The target is an AMMECR1 domain-containing protein from Plasmodiidae.

Target sequence: MVDPSISYEEKEEHIIKGEKEIVQELIENKDYICSWCFDVLKYELKNEKFDYIPPLLQSLHEKGFRIPLFVKWMKLNDVKDLGSYDYNAYELNGCIGCLNKIDILDMRHYALESSLNDKRFHPITLKNIPYLMVTITYLFNFEKCNHVYDWTIGKHGVSINFVVNKRKYSSTFLPEVAPQHNFDHKTTIKKLIRKANYKGEINDDLLKIIQVERYEGVSCSLTYTDYQKSKRMY

Starting minibinder sequence: SDQVREKMRKQDRRFLKYMREEYEKFLRENGGGDDPEKRREFEEWARRQLRRHLRFLEWYAKGKGIIMGIDPDDD

All structures and effects reported here rest on computational prediction of the interface, and none is measured.

## Trial 1: I70M

Binder I70 lies in the C-terminal loop and rests against target K72, L92 and C95. Predicted binding under I70M is preserved, and the starting design remains the baseline. Methionine keeps these partners and also reaches target E176, which suggests that one hydrophobic side chain can stand in for the other.

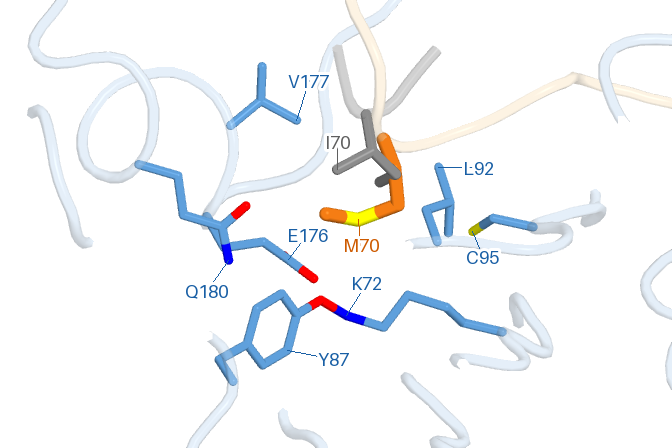
I70M near target K72, L92, C95 and E176, with the old side chain in gray, the new one in orange and target residues in blue. These views use one predicted model apiece and draw its polar contacts as dashes; some don't hold up in repeat predictions, and the text doesn't count them.

## Trial 2: G63V

Binder G63, in the loop after helix 2, only grazes target C98 and N100. The G63V form is predicted to perform worse than the baseline and is dropped. It has no reliable placement on the target. A branched side chain may crowd this spot or prevent a backbone turn that glycine allows.

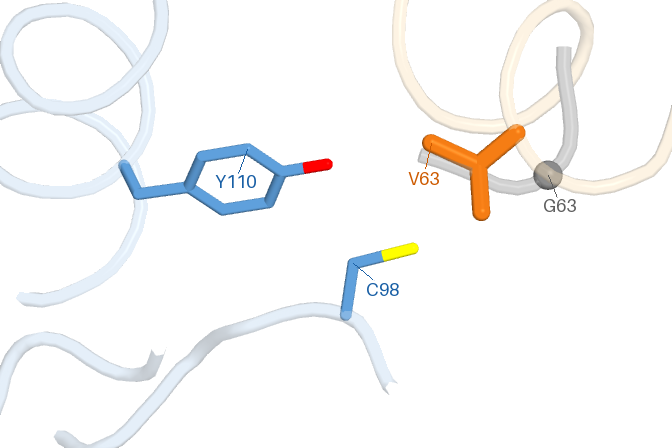
G63V laid onto the baseline pose, with target C98 and Y110.

## Trial 3: Y18E

Binder Y18, on helix 1, lies against target P123. Y18E weakens predicted binding, so tyrosine stays. The variant's position on the target is uncertain. Aromatic rings pair well with proline, and a charged glutamate is probably a poor substitute for that flat surface.

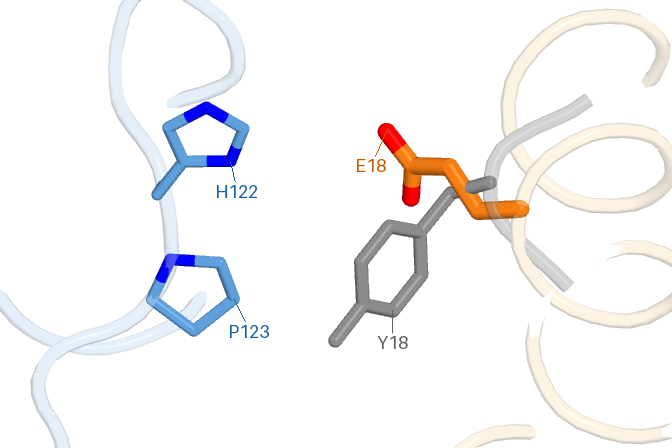
Y18E beside target H122 and P123.

## Trial 4: R52A

Binder R52, on helix 2, forms a salt bridge with target E44, hydrogen-bonds to that residue's backbone and packs against both E44 and L116. Its own backbone bonds to target N117. R52A is a predicted setback and is not kept. No dependable bound arrangement emerges, plausibly because alanine has neither the charge nor the reach of arginine.

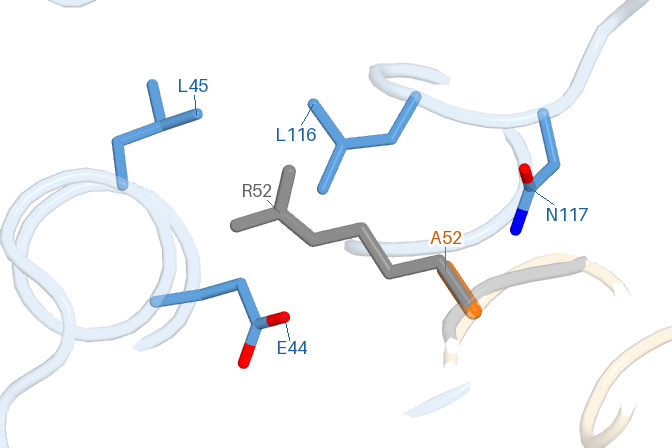
R52A laid onto the baseline pose, with target E44, L116 and N117.

## Trial 5: R52E

This edit reverses the charge of binder R52, the salt-bridge partner of target E44. Predicted binding under R52E is impaired, and the baseline stands. The complex cannot be modelled with confidence. Repulsion from target E44 may contribute, although the alanine result suggests that losing arginine is enough.

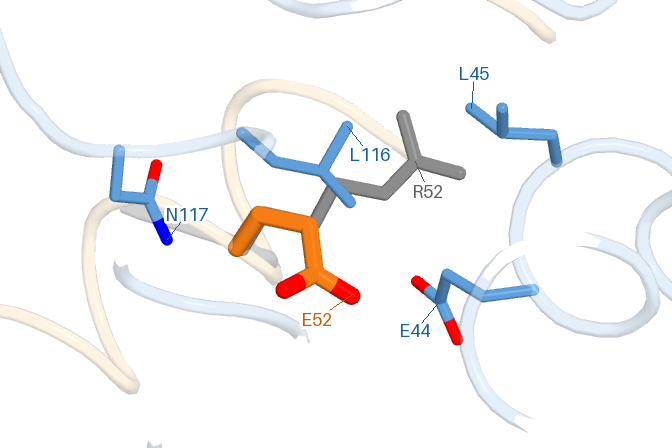
R52E laid onto the baseline pose, with target E44, L116 and N117.

## Trial 6: R48Q

Binder R48, a turn earlier on helix 2, leans on target N47. The R48Q form is predicted to perform on a par with the baseline and is not carried forward. Glutamine hydrogen-bonds to target N47, and binder R51 gains a salt bridge with target E44, while the binder loop loses some contacts. A positive charge appears unnecessary at position 48.

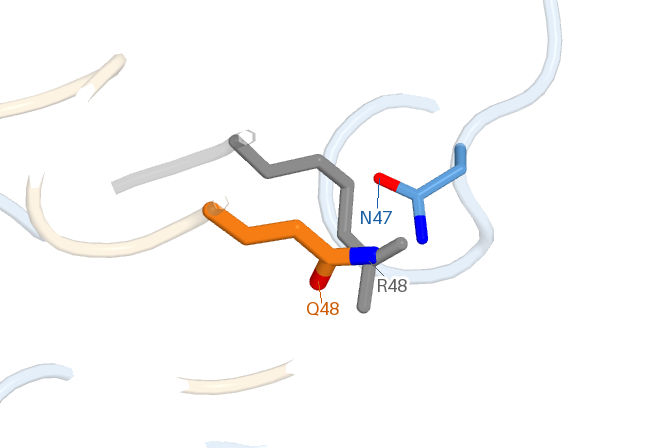
R48Q beside target N47.

## Trial 7: W59R

Binder W59, on helix 2, covers D106, H109 and Y110 of a target helix. W59R weakens computed binding, and tryptophan is retained. The variant finds no convincing position. Although arginine could in principle pair with target D106, this surface seems to favor a broad aromatic ring.

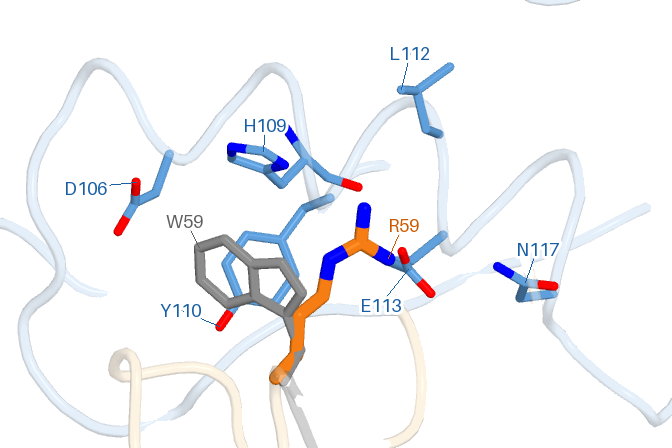
W59R laid onto the baseline pose, with target D106, H109, Y110 and E113.

## Trial 8: F56K

Binder F56, also on helix 2, sits against target E113 and N117. F56K is a setback in the prediction and is discarded. Its new contacts cannot be assigned reliably. Phenylalanine probably supplies close packing that a flexible, charged lysine cannot, even with a glutamate nearby.

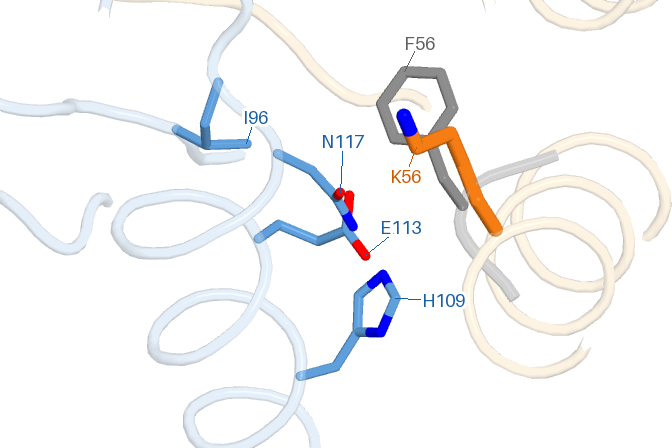
F56K among target I96, H109, E113 and N117.

## Trial 9: R52P

Proline replaces binder R52, which contacts target E44, L116 and N117. Modelled binding under R52P is impaired, so the baseline is unchanged. The bound structure is uncertain. As with alanine and glutamate, the loss of arginine's contacts is a likely cause, and proline may also distort helix 2.

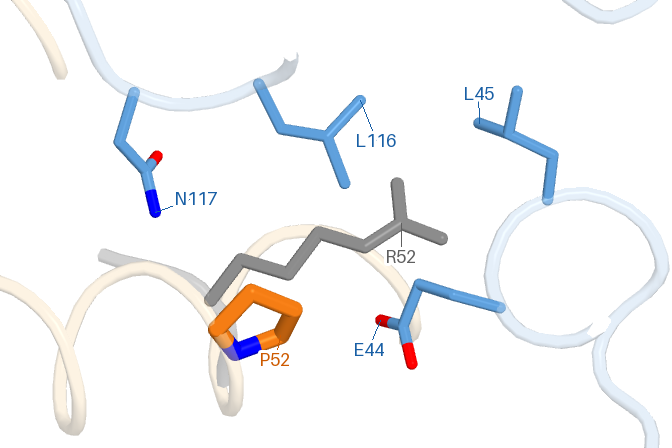
R52P laid onto the baseline pose, with target E44, L116 and N117.

## Trial 10: I66K

Binder I66, in the loop, makes a main-chain hydrogen bond with the backbone of target G97. The I66K form is predicted to perform worse than the baseline and is set aside. It cannot be placed with confidence. Lysine could make the same bond, so that contact does not explain the result, but a charge may be unwelcome near target C98 and L99.

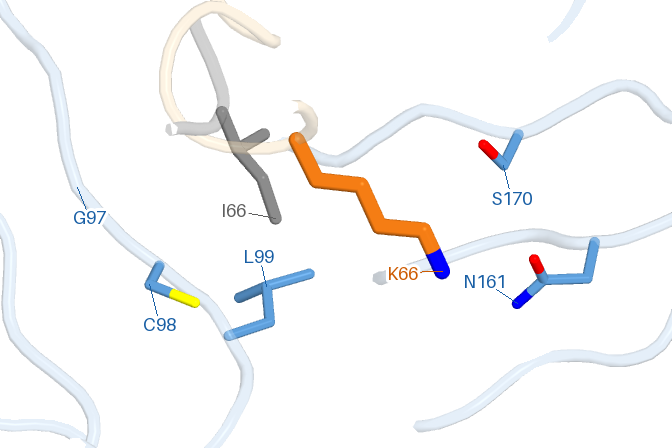
I66K laid onto the baseline pose, with target G97, C98 and L99.

## Trial 11: I70G

This edit removes the binder side chain that touches target K72, L92 and C95. I70G leaves predicted binding about as it is, and isoleucine stays. Glycine only brushes the target, and the backbone bond to target G97 shifts from binder I66 to I67. Together with I70M, this suggests that the side chain at position 70 contributes little.

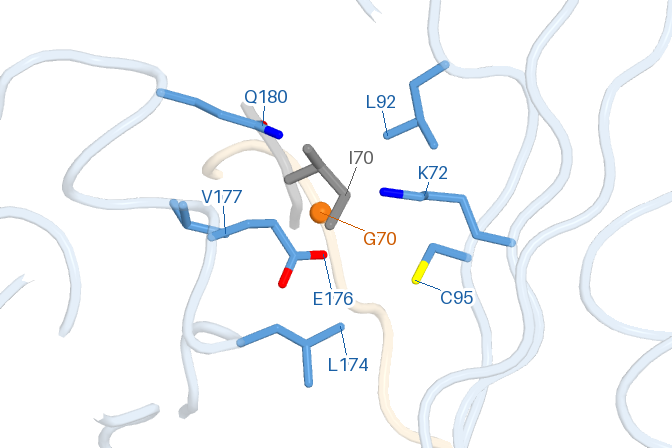
I70G near target K72, L92, C95 and V177.

## Trial 12: K7N

Binder K7, on helix 1, has no persistent contact with the target. K7N is a large predicted improvement and becomes the baseline. Asparagine hydrogen-bonds to target N197. Nearby, binder D2 gains a salt bridge with target R167, and binder Q3 moves its hydrogen bond from the backbone of target K168 to that of S170. Binder P72 loses its packing against target H181 and F183.

The short, neutral amide probably lets the start of helix 1 settle against the target. Removing a positive charge may also help near a surface bearing target R167 and K168.

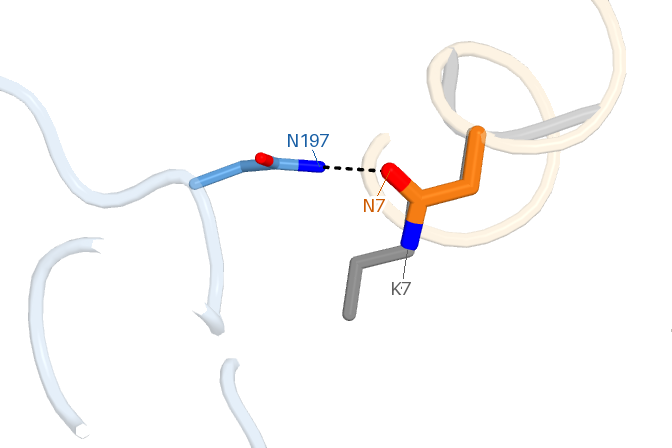
K7N beside target N197, with the old binder laid onto the new pose.

## Trial 13: D71K

Binder D71, in the loop, makes only glancing contact with target R120. Predicted binding under D71K is severely impaired, and the K7N baseline stands. Lysine packs against target K195 and hydrogen-bonds to its backbone and to target N197, while binder I70 loses a backbone bond to target R120. The added contacts do not account for the decline. A plausible cause is the charge reversal among target R120, R194 and K195, all of them positive.

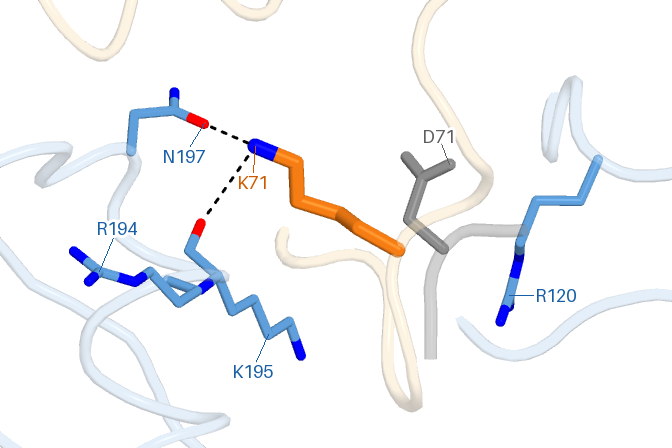
D71K among target R120, R194, K195 and N197.

## Trial 14: R9E

Binder R9, on helix 1, makes no lasting contact with the target. The R9E form is predicted to perform better than the baseline, which becomes K7N+R9E. Glutamate has no steady partner either, but binder E6 gains a salt bridge with target R167 and stops packing against target N197. The effect appears indirect, perhaps because a more negative helix suits this basic part of the target.

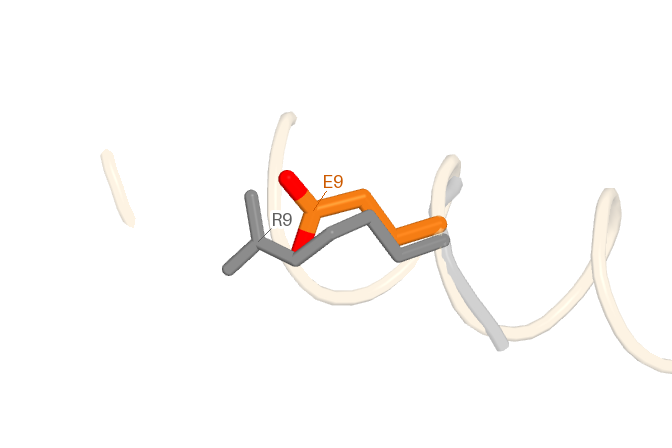
R9E, with no target residue close enough to be drawn.

## Trial 15: R52Q

In the current baseline, binder R52 still pairs with target E44, lies against L116 and bonds through its backbone to N117. R52Q is a large predicted setback and is not adopted. No trustworthy complex results. Glutamine is polar, fairly long and compatible with a helix, so this result and the earlier ones point to a need for arginine's positive charge, its reach or both.

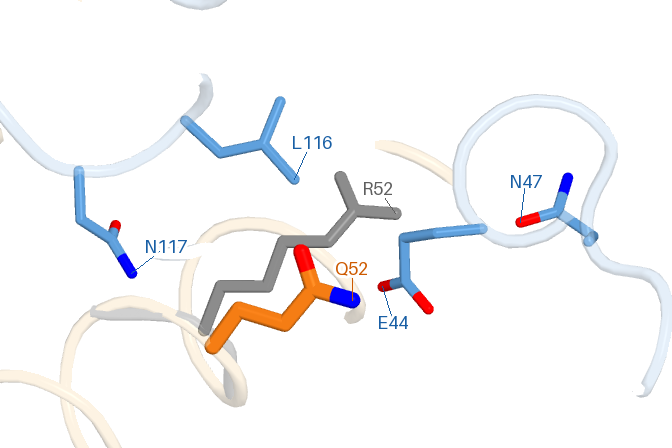
R52Q laid onto the baseline pose, with target E44, N47, L116 and N117.

## Trial 16: G65L

Binder G65, in the loop, lightly contacts target I96, G97 and Y110. Predicted binding under G65L is improved, and the edit is kept. Leucine packs against target I96, Y110 and E113, while binder F56 loses contact with target I96. The new side chain probably fills a partly hydrophobic space that glycine leaves open.

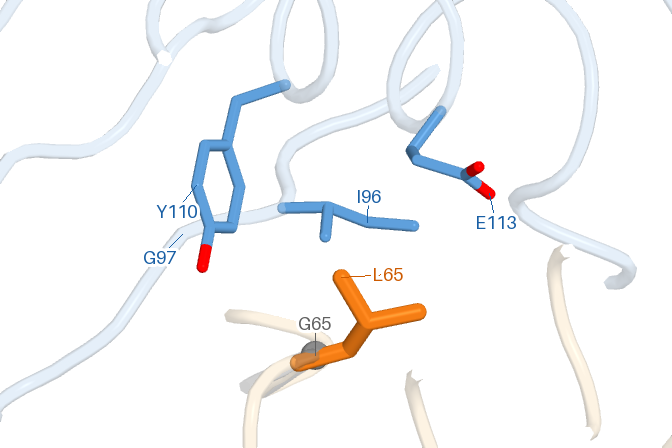
G65L among target I96, G97, Y110 and E113.

## Final design

The best design in the series is K7N+R9E+G65L. Its interface is modelled with confidence, and its predicted binding is far better than that of the starting design.

Final sequence: SDQVRENMEKQDRRFLKYMREEYEKFLRENGGGDDPEKRREFEEWARRQLRRHLRFLEWYAKGKLIIMGIDPDDD

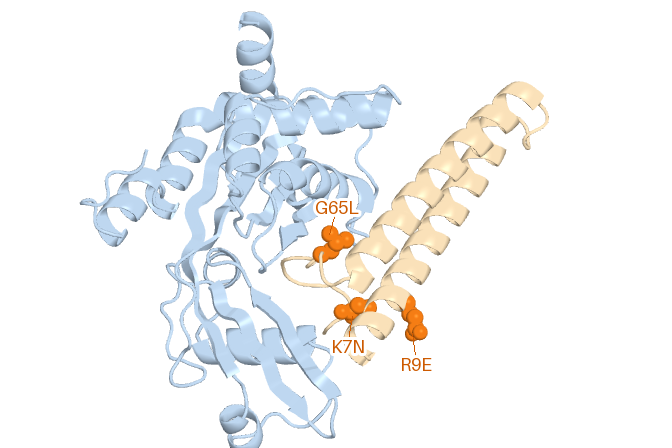
The whole final complex, with the target in pale blue, the binder in pale orange and the side chains that differ from the start as orange spheres.

## What the predictions favor

On binder helix 2, the predictions favor arginine at 52 to pair with target E44, and aromatic side chains at 56 and 59 to cover the target helix bearing H109, Y110 and N117. Every replacement tried at these positions lowers predicted binding, although only charged ones are tested at 56 and 59. Position 48 accepts glutamine as well as arginine.

On helix 1, they favor asparagine at 7 to hydrogen-bond with target N197, and tyrosine at 18 against target H122 and P123. The start of this helix appears to benefit from negative charge: binder D2 and E6 pair with target R167, and glutamate is preferred to arginine at 9 even without direct contact.

In the binder loop, they favor glycine at 63, leucine at 65, isoleucine at 66 and aspartate over lysine at 71, while position 70 is tolerant. In the final complex, binder I66 lies against target F70, C98, L99 and T172, and the backbones of binder I66 and M68 bond to the target strand at G97 and C95, respectively. Binder M68 also packs extensively, but no edit tests its contribution.

The predictions argue against removing binder R52, putting charges in place of the packing residues at 18, 56, 59 and 66, adding a branched side chain at 63, or placing a positive charge near target R120 and K195, even when it makes new hydrogen bonds.